Interviewer: The target is a DUF1844 domain-containing protein from Actinomycetota, possibly just one domain of it: MSGTSSDEARDIAEVPAVEVINTVAVHLLSAAAVKCGLADDPESQLDLDEARKLINALAGLVTASAPELGDHHARALRDGLRTVQLAFREASHFPDEPGKGPGEKWTGPVN

The starting design is a 65-residue minibinder: ESLRERLERLEEEAEREKRSEEGGGRKRRKLAIAAILISMMEENPPSFDSPETESFIRIIISILA

In silico complex, binder last:
Amino acid sequence: MSGTSSDEARDIAEVPAVEVINTVAVHLLSAAAVKCGLADDPESQLDLDEARKLINALAGLVTASAPELGDHHARALRDGLRTVQLAFREASHFPDEPGKGPGEKWTGPVN
Amino acid sequence: ESLRERLERLEEEAEREKRSEEGGGRKRRKLAIAAILISMMEENPPSFDSPETESFIRIIISILA
């Protein structure tokens, strides 16, 4: 006797790629925000070496994925990316030169 | 209070503060990120009870604190 009644558990094999990409992008963005000191305990959470890794990953992902995400999602992610790039610069004791900050090889200099 | 209601209240507070003082880039960055994350969660909620969703909600709350 089959017991497949509520078989609709979301297997990642059945999740649309754009949904997976959006989820990953959201995690990268929120983690980067925390590491840039934007959460509730910045003194313990601020870590610009980690933030740089996360922002670089996010910038690459958004740049590669923008055509697939649709205009609204891509715009939201680009706005978020710009926001954490600015937060990173504002938290830096010795800010990178324009074009040399995290993600800027994909986005260009951030203003 | 929902995350969106909390965000809207904090945005109103930030707008009043912007008129009375310069600076506050960190608060502006916090609210911008929270707004984006809340919007994305509302548009594409993966699962209300999933461990990833709970972690995401905790991060938003931390940013808005």

How does it sit?

Designer: All structures and binding changes here are predictions, not measurements. The binder's second helix lays Ile33, Ile36, Leu37 and Met40 against a largely nonpolar helical surface that includes the target's Val26, Leu29, Ala76 and Val84. Its third helix adds Phe56, Ile59 and Ile63 alongside.

Interviewer: The first step is Arg26Asp/Ala32Tyr. The binder's Arg26 hydrogen-bonds to the backbone of the target's Gly37 and Ala39, while Ala32 grazes target Thr83. What happens?

Designer: Predicted binding is much weaker, and no reliable pose emerges. Aspartate cannot replace arginine as a hydrogen-bond donor, and tyrosine may crowd the interface; either could be responsible. The start remains the running best.

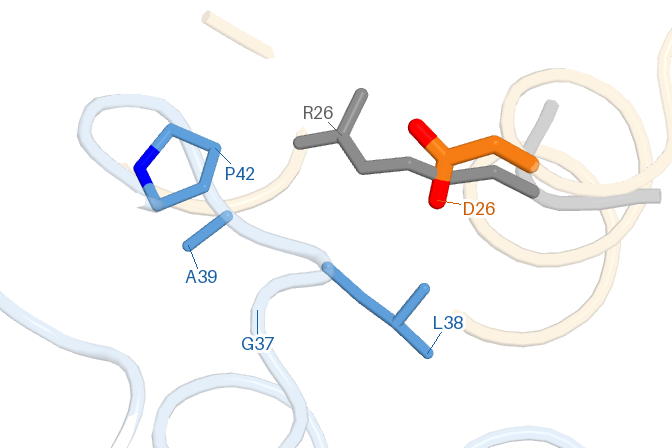
Arg26Asp near target Gly37, Leu38 and Ala39, with the old side chain gray, the new one orange and target residues blue. Each close-up shows one of several predicted models, with close polar atoms joined by dashes; the text counts only contacts that most of the models share.

Interviewer: What about Glu52Lys/Ile59Arg? Glu52 brushes the target's His27, and Ile59 rests on its Ser30.

Designer: The pair is predicted to impair binding and is dropped. The placement is uncertain, but a long, charged arginine may suit isoleucine's packing site poorly.

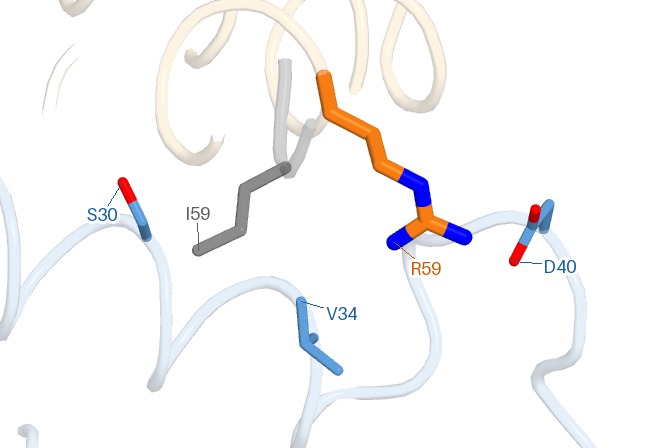
Ile59Arg near target Ser30, Val34 and Asp40.

Interviewer: And Phe56His, where the ring lies against target Val26?

Designer: Predicted binding is essentially unchanged, so phenylalanine stays. Histidine keeps that contact and hydrogen-bonds to the target's His27 and Ser30, but bonds from the binder's Arg26 and Glu43 disappear. The gains and losses may cancel.

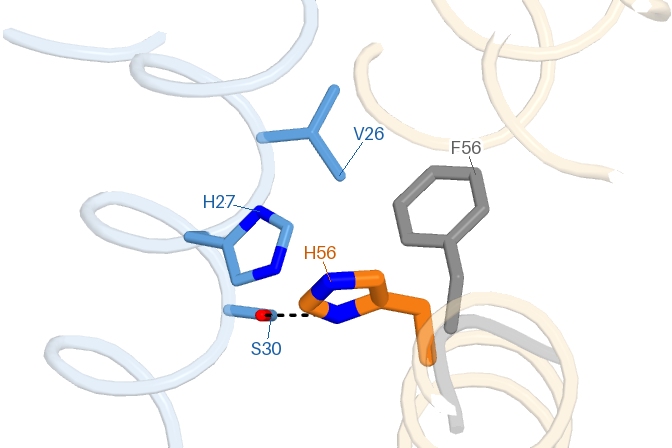
Phe56His near target Val26, His27 and Ser30.

Interviewer: Next is Ile36Met/Leu37Ile. Ile36 touches the target's Ala76 and Asp79, and Leu37 its Leu29 and Ser30.

Designer: This variant is predicted to bind more weakly and is set aside, with no dependable pose. Both residues remain hydrophobic, which suggests that shape matters here too.

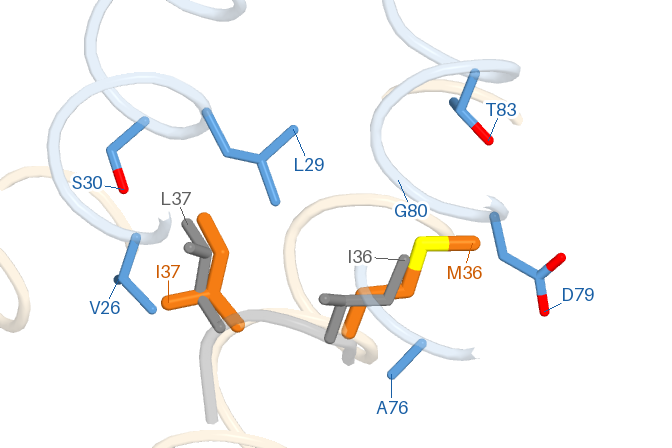
Ile36Met/Leu37Ile near target Leu29, Ser30, Ala76 and Asp79.

Interviewer: How does Ile36Phe/Leu37Ile fare at those same contacts?

Designer: Predicted binding is greatly reduced, again without a clear placement, so the start stands. Since both variants share Ile37, the extra loss points to phenylalanine, probably too bulky and rigid at 36.

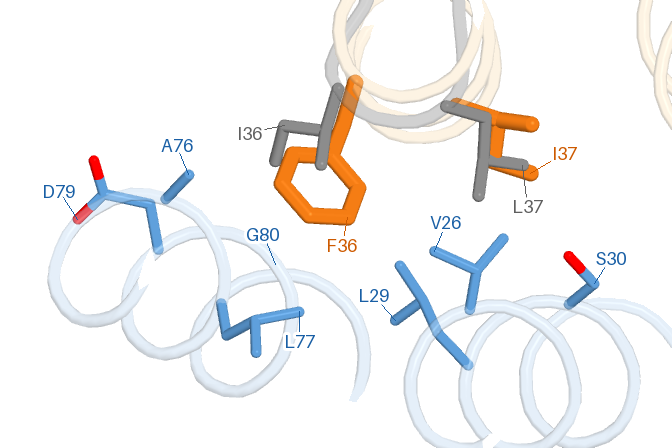
Ile36Phe/Leu37Ile near target Leu29, Ser30, Ala76 and Gly80.

Interviewer: Then Arg26Tyr/Glu52Leu, changing the residue bonded to the target's Gly37 and Ala39 and the one skimming its His27?

Designer: Predicted binding is about the same, and neither is kept. Tyrosine preserves the Gly37 bond and leans on target Leu38, while leucine meets His27. Position 26 apparently accepts another large hydrogen-bond donor.

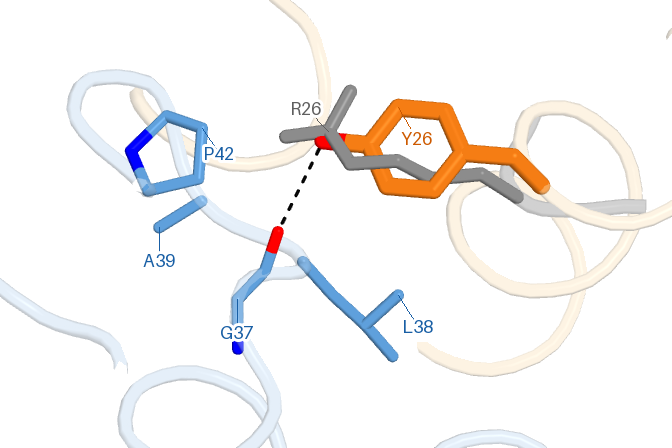
Arg26Tyr near target Gly37, Leu38 and Ala39.

Interviewer: In Met40Val/Glu43Tyr, the methionine contacts the target's Val26 and Leu77, and the glutamate hydrogen-bonds to its His73. The result?

Designer: The change is predicted to destabilize the complex and is discarded. No trustworthy pose shows why, though valine lacks methionine's reach and tyrosine removes an acid beside histidine.

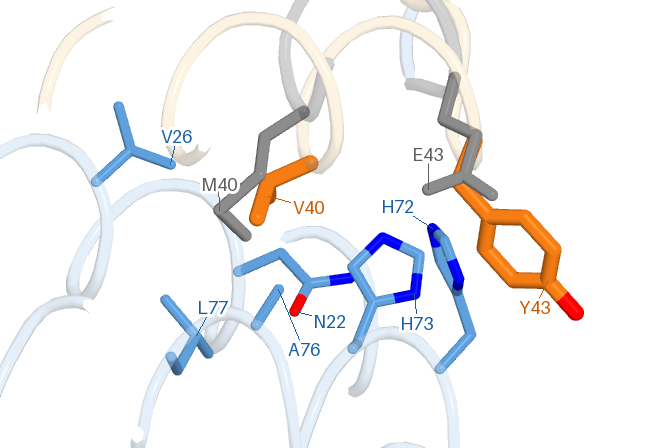
Met40Val/Glu43Tyr near target Val26, His73 and Leu77.

Interviewer: What does Asn44Phe do? This loop residue only just reaches the target's Glu19 and Asn22.

Designer: It is predicted to improve binding and becomes the running best. The ring settles against the target's Val18, Glu19, Asn22 and His73, probably burying surface that the small, polar asparagine leaves open.

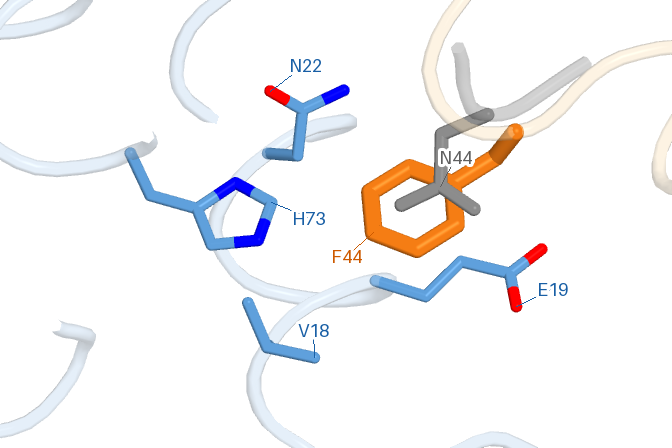
Asn44Phe near target Val18, Glu19, Asn22 and His73.

Interviewer: Now Glu43Asn/Phe56Met/Ile59Tyr. In the running best, Glu43 bonds to target His72 and touches His73, Phe56 covers target Val26 and His27, and Ile59 meets Ser30.

Designer: Predicted binding is far weaker, so all three are dropped. The pose is unresolved; the lost charge, the lost ring at 56 or the added bulk at 59 could each contribute.

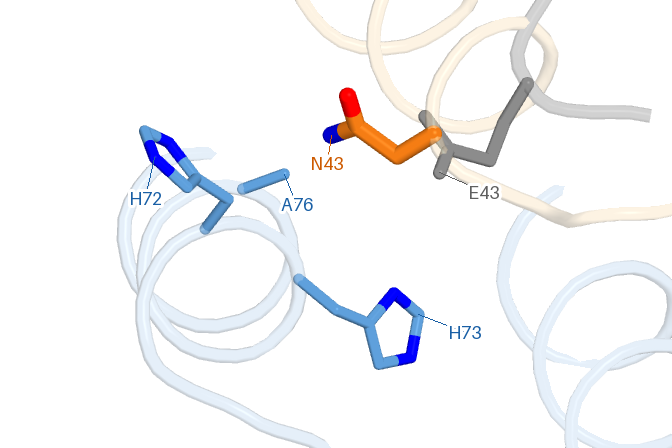
Glu43Asn near target His72, His73 and Ala76.

Interviewer: And Glu43Ile/Asp49Leu? Glu43 has those histidine contacts, while Asp49 lies against the target's like-charged Glu8.

Designer: The pair is predicted to impair binding severely and is not kept. No convincing pose remains. Isoleucine cannot hydrogen-bond to His72, which may outweigh any relief from repulsion.

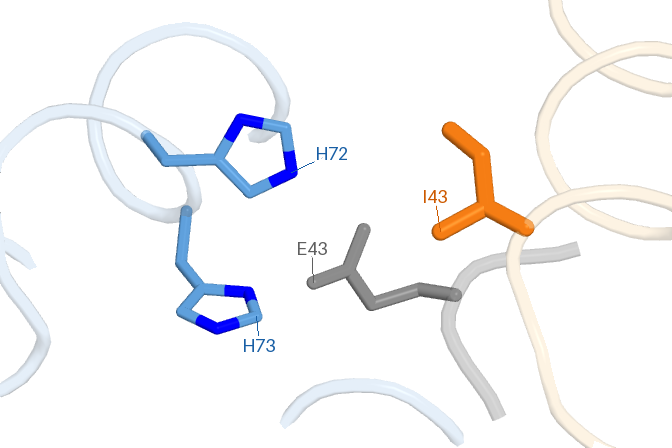
Glu43Ile near target His72 and His73, with the variant laid onto the earlier design's pose.

Interviewer: What about Ile63Leu, where isoleucine sits on target Ala39?

Designer: It is predicted to bind more tightly and is carried forward. Leucine contacts the target's Leu38 instead, and the binder's Arg26 also comes against that residue. Branching farther from the backbone may fit this nonpolar patch better.

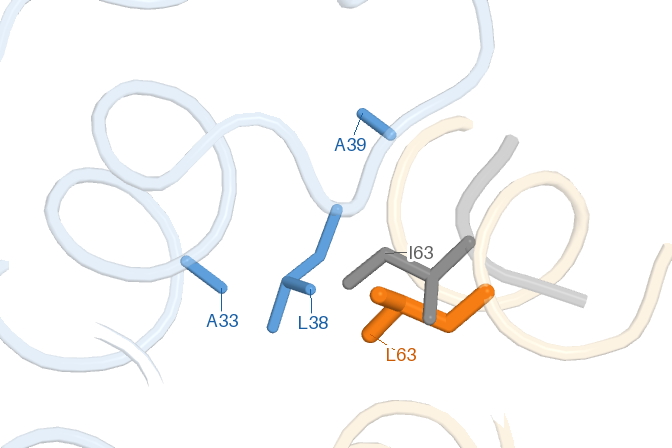
Ile63Leu near target Ala33, Leu38 and Ala39.

Interviewer: Take Lys30Gly/Leu37Gln/Glu43Gln. Lys30 lies along the target's Leu38, Leu37 against its Val26, Leu29 and Ser30, and Glu43 beside its His72 and His73.

Designer: Predicted binding is sharply reduced, and the running best stands. With no reliable pose, the possibilities include glycine loosening the helix, a polar group entering nonpolar surroundings, and the missing charge at 43.

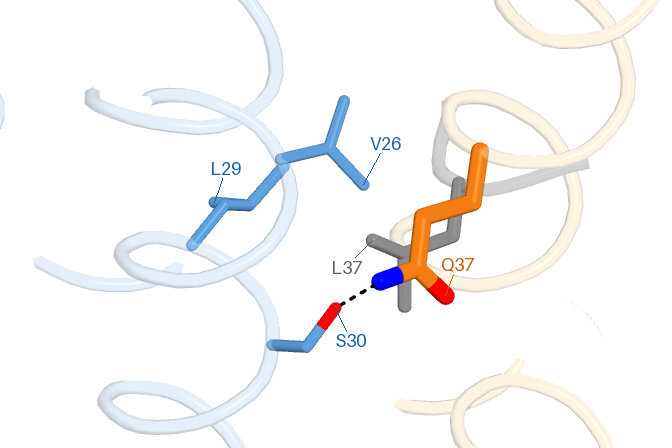
Leu37Gln near target Val26, Leu29 and Ser30.

Interviewer: Next comes Arg29Ile/Glu43Asp/Pro46Asp. Arg29 touches the target's Thr83, Leu86 and Ala87 and forms a salt bridge with its Glu90. Glu43 holds the histidines, and Pro46 has no steady contact.

Designer: Together they are predicted to stabilize the complex, and all are kept. Ile29 gives up the salt bridge but stays on Leu86 and Ala87, Asp43 retains the His72 bond, and Asp46 grazes target Arg10 and Glu19. The binder's Ser47 gains hydrogen bonds to target Glu19 and Thr23, so the loop may sit better, though no single replacement can be credited.

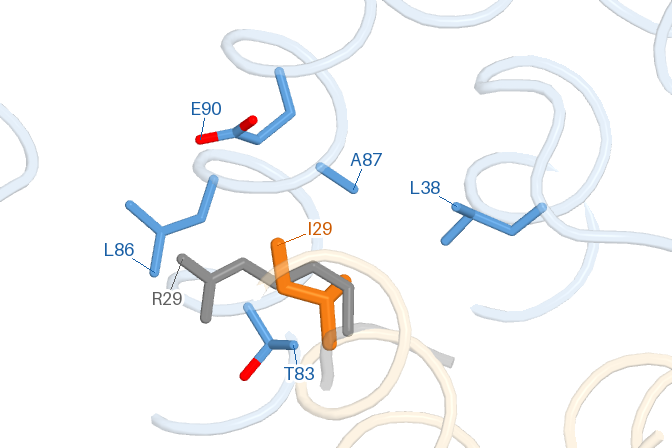
Arg29Ile near target Leu86, Ala87 and Glu90.

Interviewer: How about Ser50Pro/Leu63Met? Ser50 has no lasting target contact, and Leu63 meets target Leu38.

Designer: Predicted binding is stronger, making this the running best. Methionine stays on Leu38, while the binder's Phe48 gains target His27 and Phe56 gains Ser30. Proline makes no steady contact, but might help set the start of the third helix.

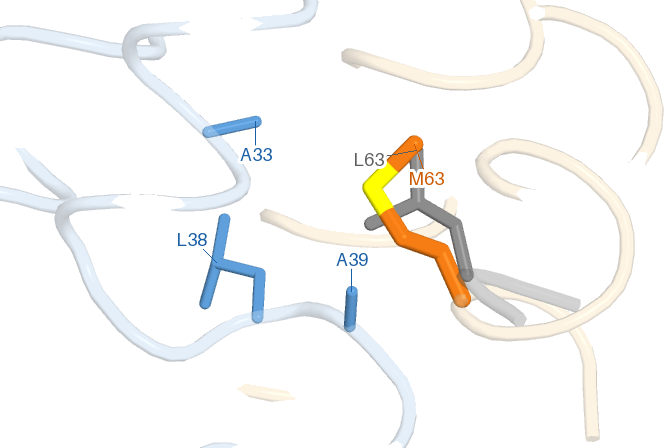
Leu63Met near target Ala33, Leu38 and Ala39.

Interviewer: Then Ala32Glu/Met63Leu, with alanine barely reaching target Thr83 and methionine on Leu38?

Designer: Predicted binding is improved, and both carry forward. Leucine keeps the Leu38 contact, and glutamate lies against Thr83, although close to the target's like-charged Asp79. The extra packing may help, but the contacts don't clearly explain the gain.

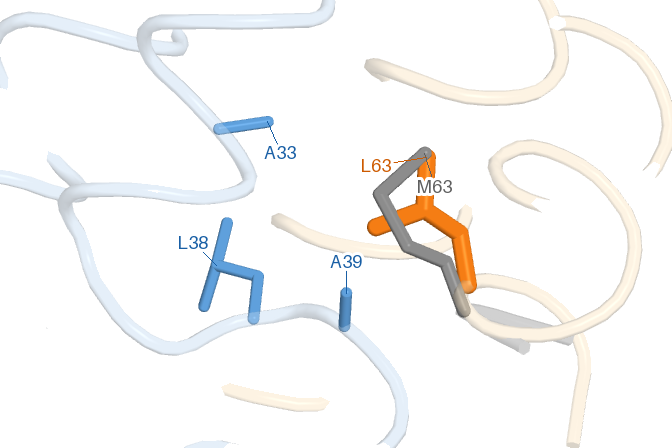
Met63Leu near target Ala33, Leu38 and Ala39.

Interviewer: And Gly25Pro/Ile59Val? Gly25 makes no steady contact, while Ile59 now touches the target's Ser30 and Val34.

Designer: This design is predicted to bind more tightly and takes over as the running best. Valine keeps only Val34, and proline gains no stable partner. The contacts offer no explanation, though proline may stiffen the second helix's beginning.

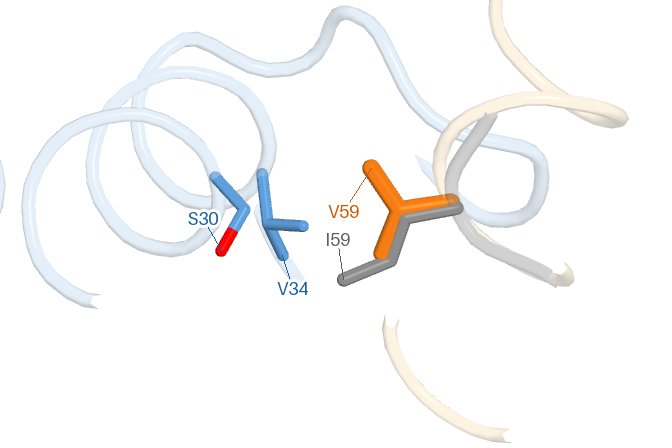
Ile59Val near target Ser30 and Val34.

Interviewer: What about Arg26Ala/Ser39Arg/Phe56Ala? Arg26 bonds to the target's Gly37 and touches Leu38, Ser39 skims its His72, and Phe56 spans its Val26, His27 and Ser30.

Designer: Predicted binding is much weaker, so these are dropped. Arg39 reaches His72, but Ala26 has no steady contact and Ala56 hardly touches Val26. Emptying two contact sites probably costs more than arginine adds.

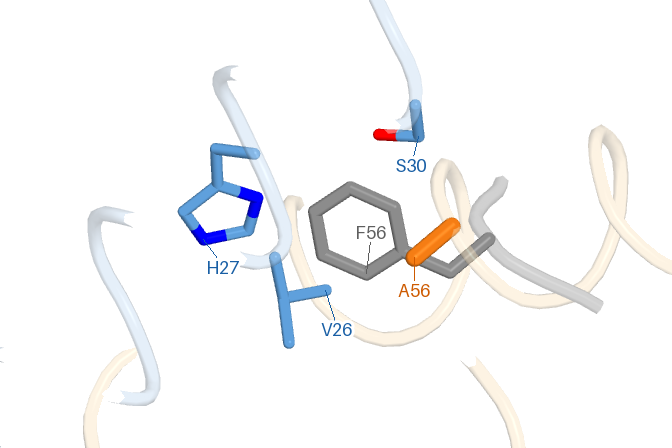
Phe56Ala near target Val26, His27 and Ser30.

Interviewer: Which design is best overall?

Designer: The one carrying Gly25Pro/Arg29Ile/Ala32Glu/Glu43Asp/Asn44Phe/Pro46Asp/Ser50Pro/Ile59Val/Ile63Leu. It is predicted to bind far more tightly than the start, with a confidently modelled interface.

Its sequence is: ESLRERLERLEEEAEREKRSEEGGPRKRIKLEIAAILISMMEDFPDSFDPPETESFIRVIISLLA

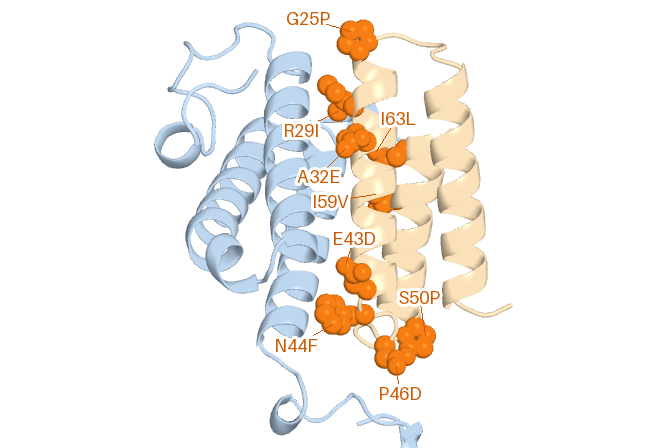
The final complex, with the target pale blue, the binder pale orange and side chains that differ from the start as orange spheres.

Interviewer: So what does this target want from a binder?

Designer: The predictions favor a well-fitted hydrophobic stripe of Ile29, Ile33, Ile36, Leu37 and Met40, running from the target's Leu86 and Ala87 to its Val26. Around that, they favor phenylalanine at binder position 44 against target Val18 and His73, a ring at 56 over target Val26 and His27, a compact nonpolar residue at 59, and leucine at 63 against target Leu38. Asn44Phe and Ile63Leu are the gains shown in isolation.

They also favor a large hydrogen-bond donor at binder position 26 for the target's Gly37 backbone, and an acid at 43 beside its His72 and His73. They argue against reshaping 36 and 37, shortening 26, 40 or 56, enlarging 59 and neutralizing 43, although each of those warnings rests on replacements made in combination.